Side-chain changes in a minibinder against RaiA

The target was the ribosome-associated translation inhibitor RaiA from a Bdellovibrionales bacterium.

Target sequence: MFHYQIDFPDSQVSPAVKERIEDELNELGNQYTYITSCHIAVRIPHKHKGRPFFHIHVKLEVPGKTFVIDREPETREEHRDVYLALRDTFDILERKLRKHNQKLKNHMHHKEAI

Starting binder: NSDPALEAVFSKYRKTARVLRRIVERARATGKSLDEVITEDERAKLEVYSPEAFEELKRAFEAAQ

In silico complex, binder last:
Amino acid sequence: MFHYQIDFPDSQVSPAVKERIEDELNELGNQYTYITSCHIAVRIPHKHKGRPFFHIHVKLEVPGKTFVIDREPETREEHRDVYLALRDTFDILERKLRKHNQKLKNHMHHKEAI
Amino acid sequence: NSDPALEAVFSKYRKTARVLRRIVERARATGKSLDEVITEDERAKLEVYSPEAFEELKRAFEAAQ
């Protein structure tokens, strides 16, 4: 399993949300074994002009590339909407990893012997 | 554990199986129904990740009684 860090910068740590993020990271690590590290920061909603927003920042490192996701999804119901936001964020991350995997496969097929 | 209907549900909903097991364990420990013991957070997780799982769990739990 790769090294990871999960932060809740402006809020109390949510054990249930942290557990879900850990589950998502473990699933990614099982599928993409070349991941070297990941840092995730989740800011729970605060009011900005009366509309609450999550802020989710992900920095995931693989050999030769860093993936950064920075999202501010709007929320209406904090309990459900935090899990929607996490699901959507990890879906984006996996799509980026899948595209990267295809590039790696293509490179290996075209690589010249030295 | 030894209940094939419950184990089938846990295997089907792999992403949320740990949540489903906790709900069943809590119901068994308290003698209450699954609806009585599920938490708001657990319901929210299941609605997002496994939207049909709780209804299937209830049917499997009733069959195991």

All structures and binding effects described here were predicted by computation, and none was measured.

Round 1 introduced R18H, A44Q and V48N. Binder Arg18 had formed salt bridges with target Glu19 and Asp23, while Ala44 and Val48, on the binder's third helix, lay against target Tyr83 and its neighbours. The modelled interface deteriorated sharply, leaving no reliable pose. Lost charge pairing and a more polar packing face may both have contributed.

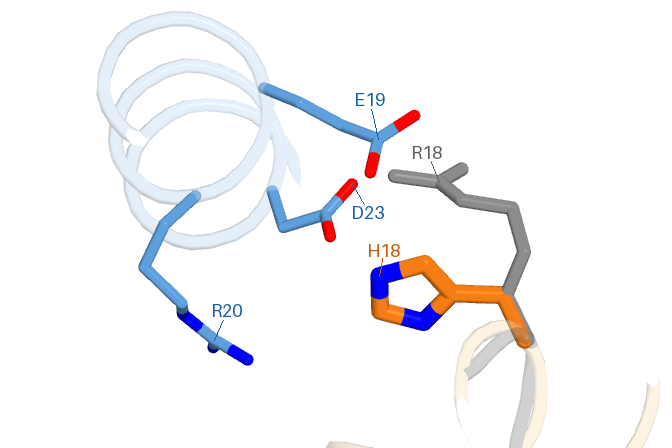
R18H overlaid on the parent pose, with the old side chain gray, the new one orange and target Glu19, Arg20 and Asp23 blue. The close-ups each come from a single predicted structure, whose polar contacts are dashed; the text follows the consensus of the predictions, so the two can differ.

Round 2 paired K15Y with R18N, changing a loop lysine that shared a backbone hydrogen bond with target Arg20 and the same salt-bridging arginine in helix 2. This was predicted to diminish binding greatly. The binder could not be placed with confidence, perhaps because it had lost two positive charges facing an acidic helix.

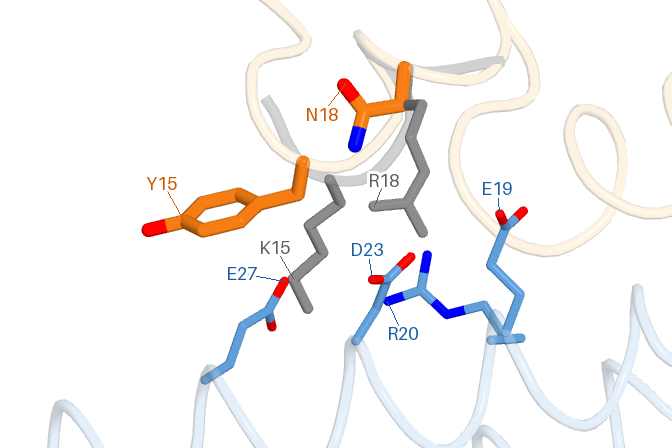
K15Y and R18N overlaid near target Glu19, Arg20, Asp23 and Glu27.

Round 3 combined K15R in that loop with K45Q in helix 3, where the lysine had touched target Ala16 and Tyr83 and paired with Glu19. The modelled interface improved greatly, and this became the parent sequence. Arg15 kept the backbone bond and gained a salt bridge to target Glu24, despite the nearby positive charge of Arg20. Gln45 hydrogen-bonded to target Arg20 and Tyr83. Either substitution could have supplied the gain.

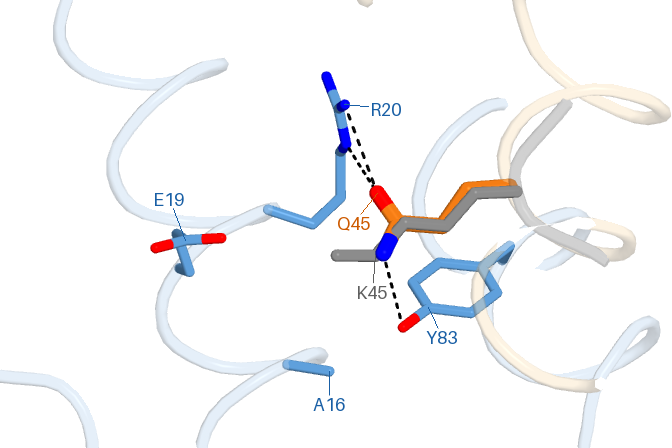
K45Q among target Ala16, Glu19, Arg20 and Tyr83.

In round 4, R15Y replaced the partner of target Glu24, while T16V and V19P changed residues that only grazed target Arg20. Predicted binding diminished steeply, and no dependable pose emerged. Tyrosine cannot form the salt bridge, and proline may have strained helix 2.

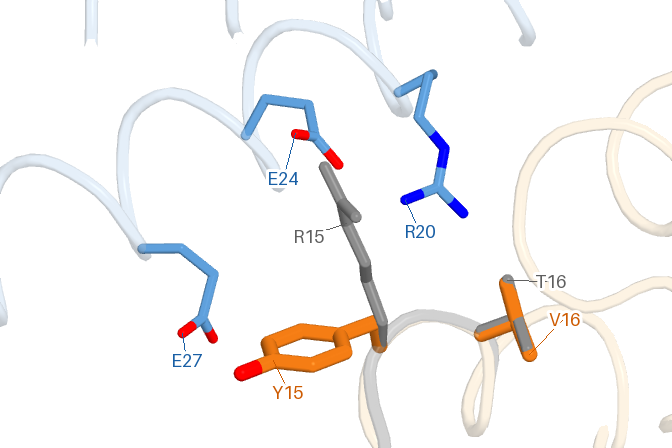
R15Y and T16V overlaid near target Arg20, Glu24 and Glu27.

Round 5 placed A44S, Q45V and V48K along helix 3. All three old residues contacted target Tyr83, with the valine also reaching Leu84 and Arg87. The modelled interface deteriorated severely. There was no trustworthy pose to inspect, but lysine seemed a poor match for a nonpolar contact beside a target arginine.

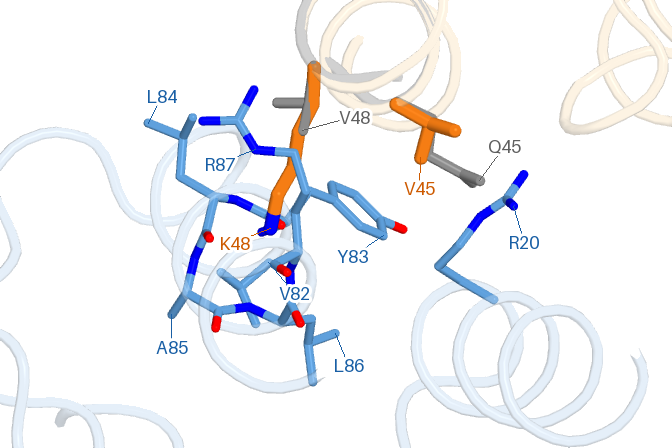
Q45V and V48K overlaid near target Arg20, Tyr83, Leu84 and Arg87.

Round 6 tried R15Y with Q45I, replacing the side chains that bonded to target Glu24 and to Arg20 and Tyr83, respectively. The pair was predicted to diminish binding heavily, and the binder's placement became uncertain. Removing polar links at both sites was a plausible cause.

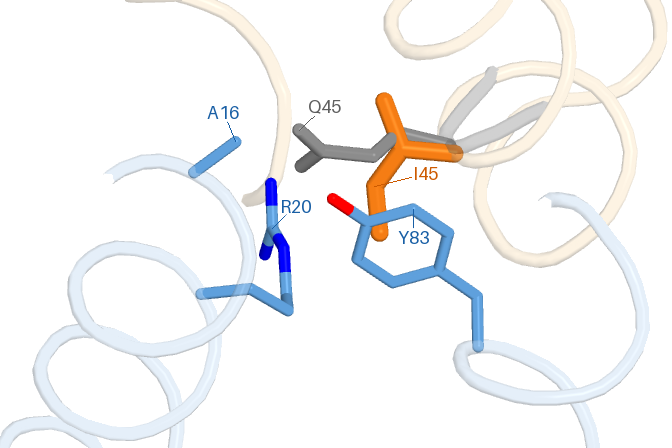
Q45I overlaid near target Ala16, Arg20 and Tyr83.

Round 7 made R15M and E40S. The arginine had paired with target Glu24, and the glutamate, in helix 3, had rested on target His79 and hydrogen-bonded to it. The modelled interface deteriorated. Met15 preserved the backbone bond but not the salt bridge, and Ser40 appeared too short to do more than brush the histidine.

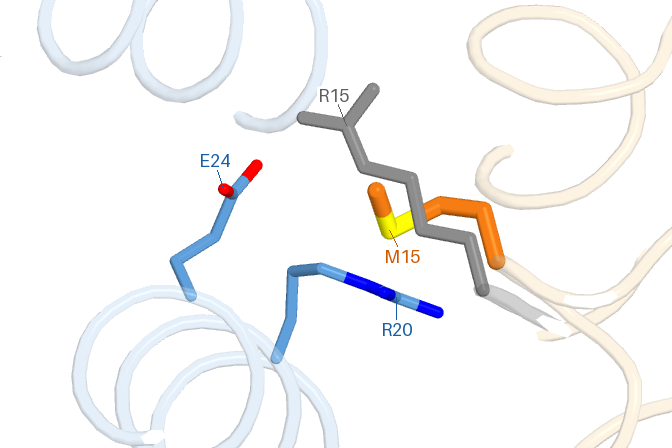
R15M beside target Arg20 and Glu24.

Round 8 revisited those two contacts with R15T and E40Q, adding T16V at the fringe of target Arg20. Predicted binding diminished. Gln40 still lay against target His79, without the hydrogen bond, and Thr15 kept only the backbone bond. The missing charge at position 15 was again a likely cost.

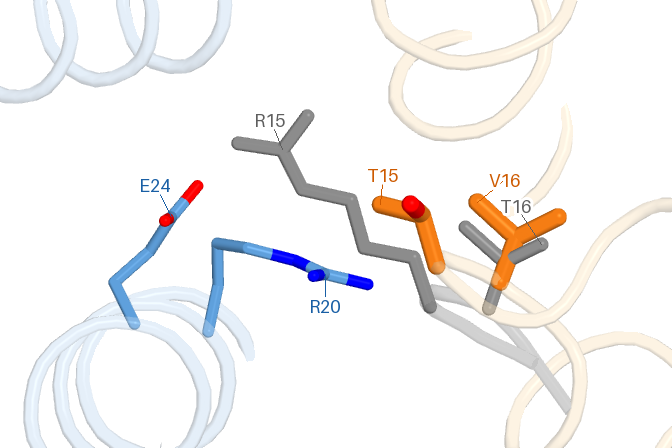
R15T and T16V beside target Arg20 and Glu24.

Round 9 brought F10Y in helix 1 and Y13N in the following loop, where neither old residue had consistently touched the target. The modelled interface improved, and both substitutions entered the parent sequence. The new residues made no lasting contact either, but binder Arg14 now paired with target Glu24, and Arg15 leaned on target Arg87, while a few other contacts lapsed. The effect was presumably indirect, perhaps through the shape of the loop.

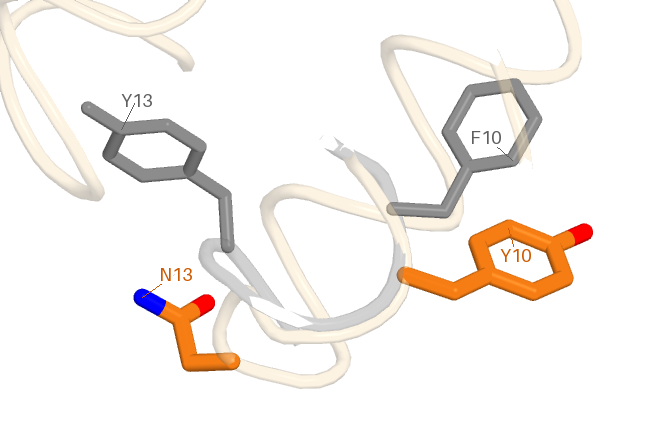
F10Y and Y13N, with the earlier binder superimposed on the new pose and no target residue close enough to draw.

Round 10 installed R14Y, D41Y and E47Y. Binder Arg14 had paired with target Glu24 and Glu27, Asp41 had hydrogen-bonded to target His79 and Tyr83, and Glu47 had paired with target Arg80. The modelled interface deteriorated drastically, with no credible pose. Bulky neutral rings probably could not stand in for these charged groups.

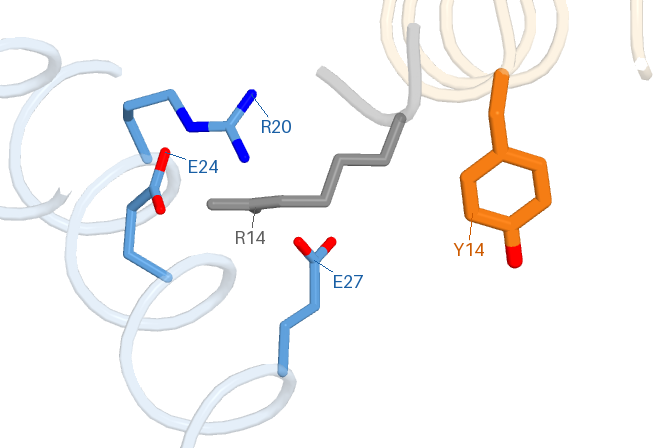
R14Y overlaid near target Arg20, Glu24 and Glu27.

Round 11 combined T30E, A44M and L57A. Only Ala44 had steady contacts, with target His79 and Tyr83; the other sites lay in helices 2 and 4. The set was predicted to boost binding and was carried into the parent sequence. Met44 reached target Arg80 as well as both rings, suggesting that a flexible nonpolar chain filled the space better, although its contribution was not isolated.

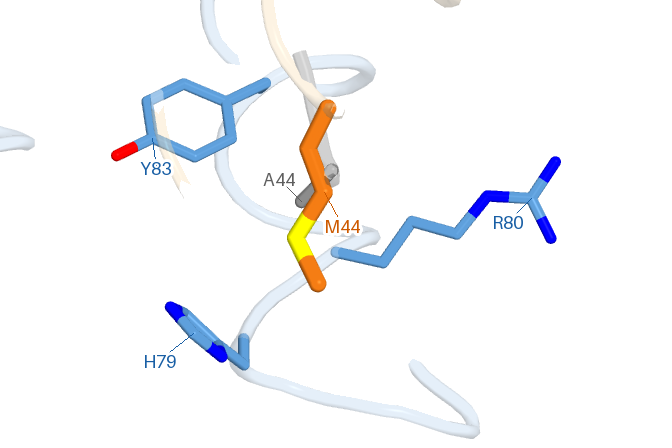
A44M against target His79, Arg80 and Tyr83.

Round 12 tested R14Y, V19P and E40A. In this parent, binder Arg14 only skimmed target Glu27, Val19 skimmed target Arg20 and Asp23, and Glu40 rested on target His79. Predicted binding diminished greatly. Tyr14 settled against Glu27, but Ala40 scarcely reached His79 and Met44 lost contact with it. Proline's own contacts matched valine's, so any harm it did probably came from disturbing helix 2.

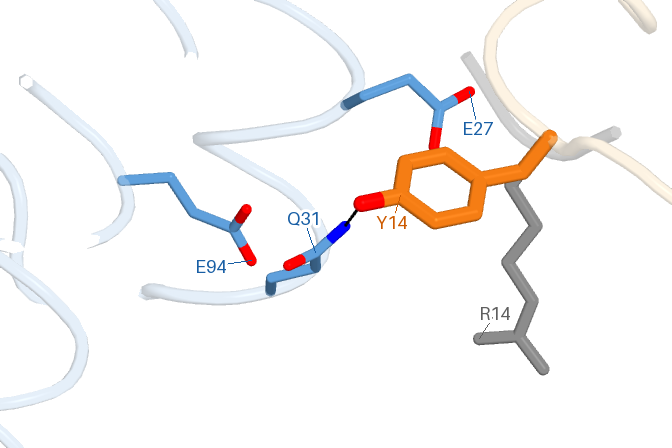
R14Y near target Glu27, Gln31 and Glu94.

Round 13 made R22Q and Y49W. Binder Arg22 had bridged from helix 2 to target Glu19 and Asp23, while Tyr49, in helix 3, sat among target Arg20, Glu24 and Arg87, hydrogen-bonding to the last two. The modelled interface deteriorated sharply and offered no reliable pose. Lost salt bridges, or a larger ring lacking the hydroxyl, could have been responsible.

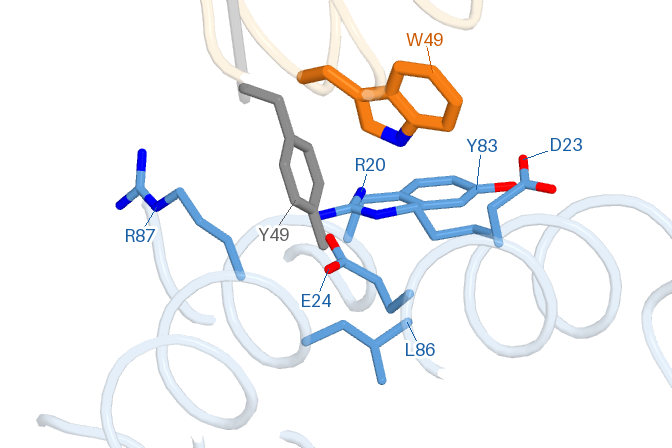
Y49W near target Arg20, Glu24, Tyr83 and Arg87.

Round 14 restored two starting residues through Y10F and R15K. Tyr10 had no steady target contact, whereas Arg15 paired with target Glu24 and Asp91 and bonded to the backbone of Arg87. The reversal was predicted to diminish binding strongly. Lys15 paired with target Glu24 and Glu27, leaving Asp91 and Arg87 behind. Arginine's branched, charged head may have linked the two target helices in a way lysine could not, though the change at position 10 may also have mattered.

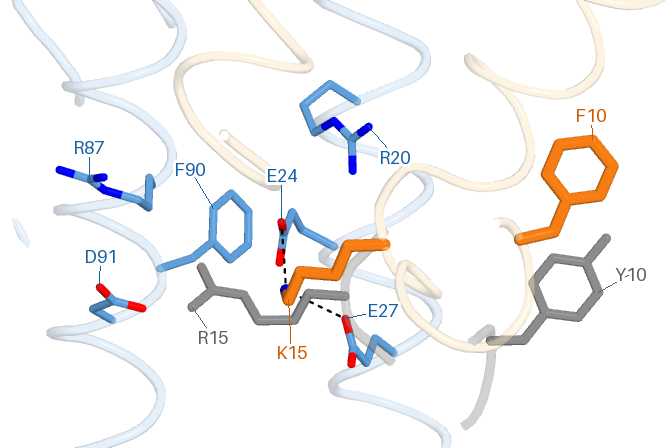
R15K and Y10F with target Arg20, Glu24, Glu27, Arg87 and Asp91.

Round 15 applied R15Y, R22S and Y49F to residues that together engaged target Glu19, Asp23, Glu24 and Asp91. The modelled interface deteriorated severely, and the binder found no convincing placement. The likely reason was the removal of two charges and a hydroxyl that complemented those acids.

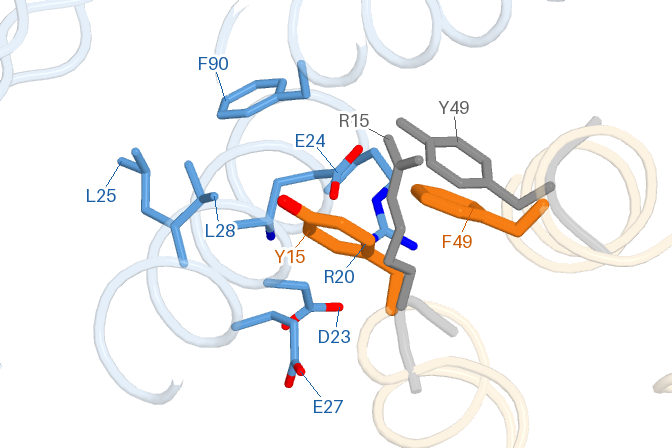
Y49F and R15Y overlaid near target Arg20, Asp23, Glu24, Glu27 and Phe90.

Round 16 joined D41I with M44Y. Binder Asp41 had hydrogen-bonded to target His79 and Tyr83, and Met44 had lain against both. Predicted binding diminished steeply, without a dependable pose. Isoleucine's side chain cannot make those bonds, and a rigid tyrosine may have crowded the target's rings.

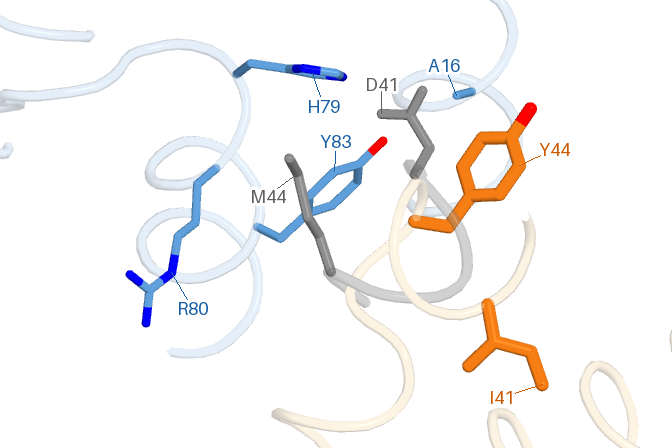
M44Y and D41I overlaid near target Ala16, His79, Arg80 and Tyr83.

Round 17 introduced T16I, E40K and Q45S. The threonine had grazed target Arg20, the glutamate had touched His79, and the glutamine had lain against Arg20 and Tyr83. Predicted binding was essentially unchanged, and the parent sequence was kept. Ile16 and Ser45 made only glancing contacts, Lys40 made no steady one, and binder Asp41 let go of target His79. The contacts did not explain why these losses cost so little.

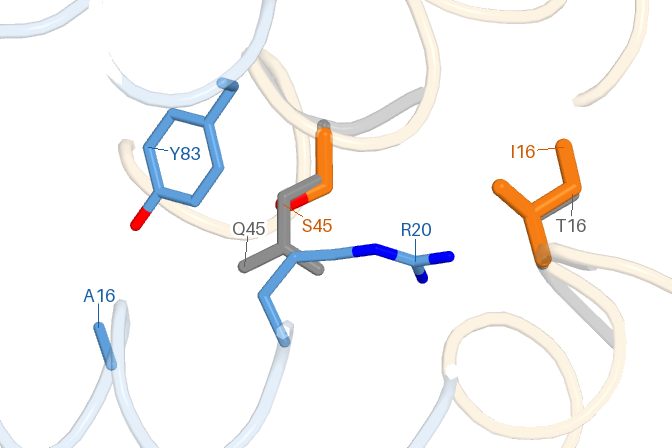
Q45S and T16I near target Ala16, Arg20 and Tyr83.

The best design came from round 11 and carried F10Y, Y13N, K15R, T30E, A44M, K45Q and L57A. Its interface was modelled with confidence and was greatly improved over the start.

Final binder: NSDPALEAVYSKNRRTARVLRRIVERARAEGKSLDEVITEDERMQLEVYSPEAFEEAKRAFEAAQ

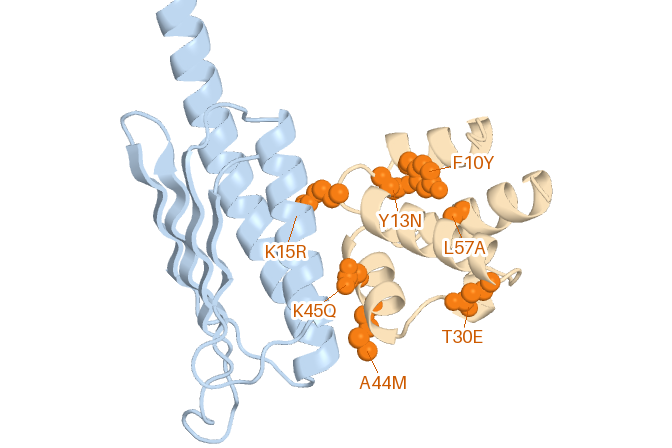
The whole final complex, with the target pale blue, the binder pale orange and side chains that differ from the start as orange spheres.

Against RaiA, the predictions favored arginines facing the acidic surface: binder Arg15 between target Glu24 and Asp91, Arg22 at target Glu19 and Asp23, and Arg18 alongside. On helix 3 they favored a small hydrogen-bonding Asp41 at target His79 and Tyr83, nonpolar Met44 and Val48 around Tyr83, and Tyr49 offering both a ring and a hydroxyl between target Arg20, Glu24 and Arg87. Binder positions 16, 40 and 45 looked more tolerant in at least one combination, and the Tyr10 and Asn13 pair seemed to help indirectly.

The predictions disfavored variants that removed those arginines, put proline in helix 2, placed polar or charged groups at position 48, or brought larger rings to positions 41, 44 or 49. Because every round changed several residues, each single-position preference remains an inference.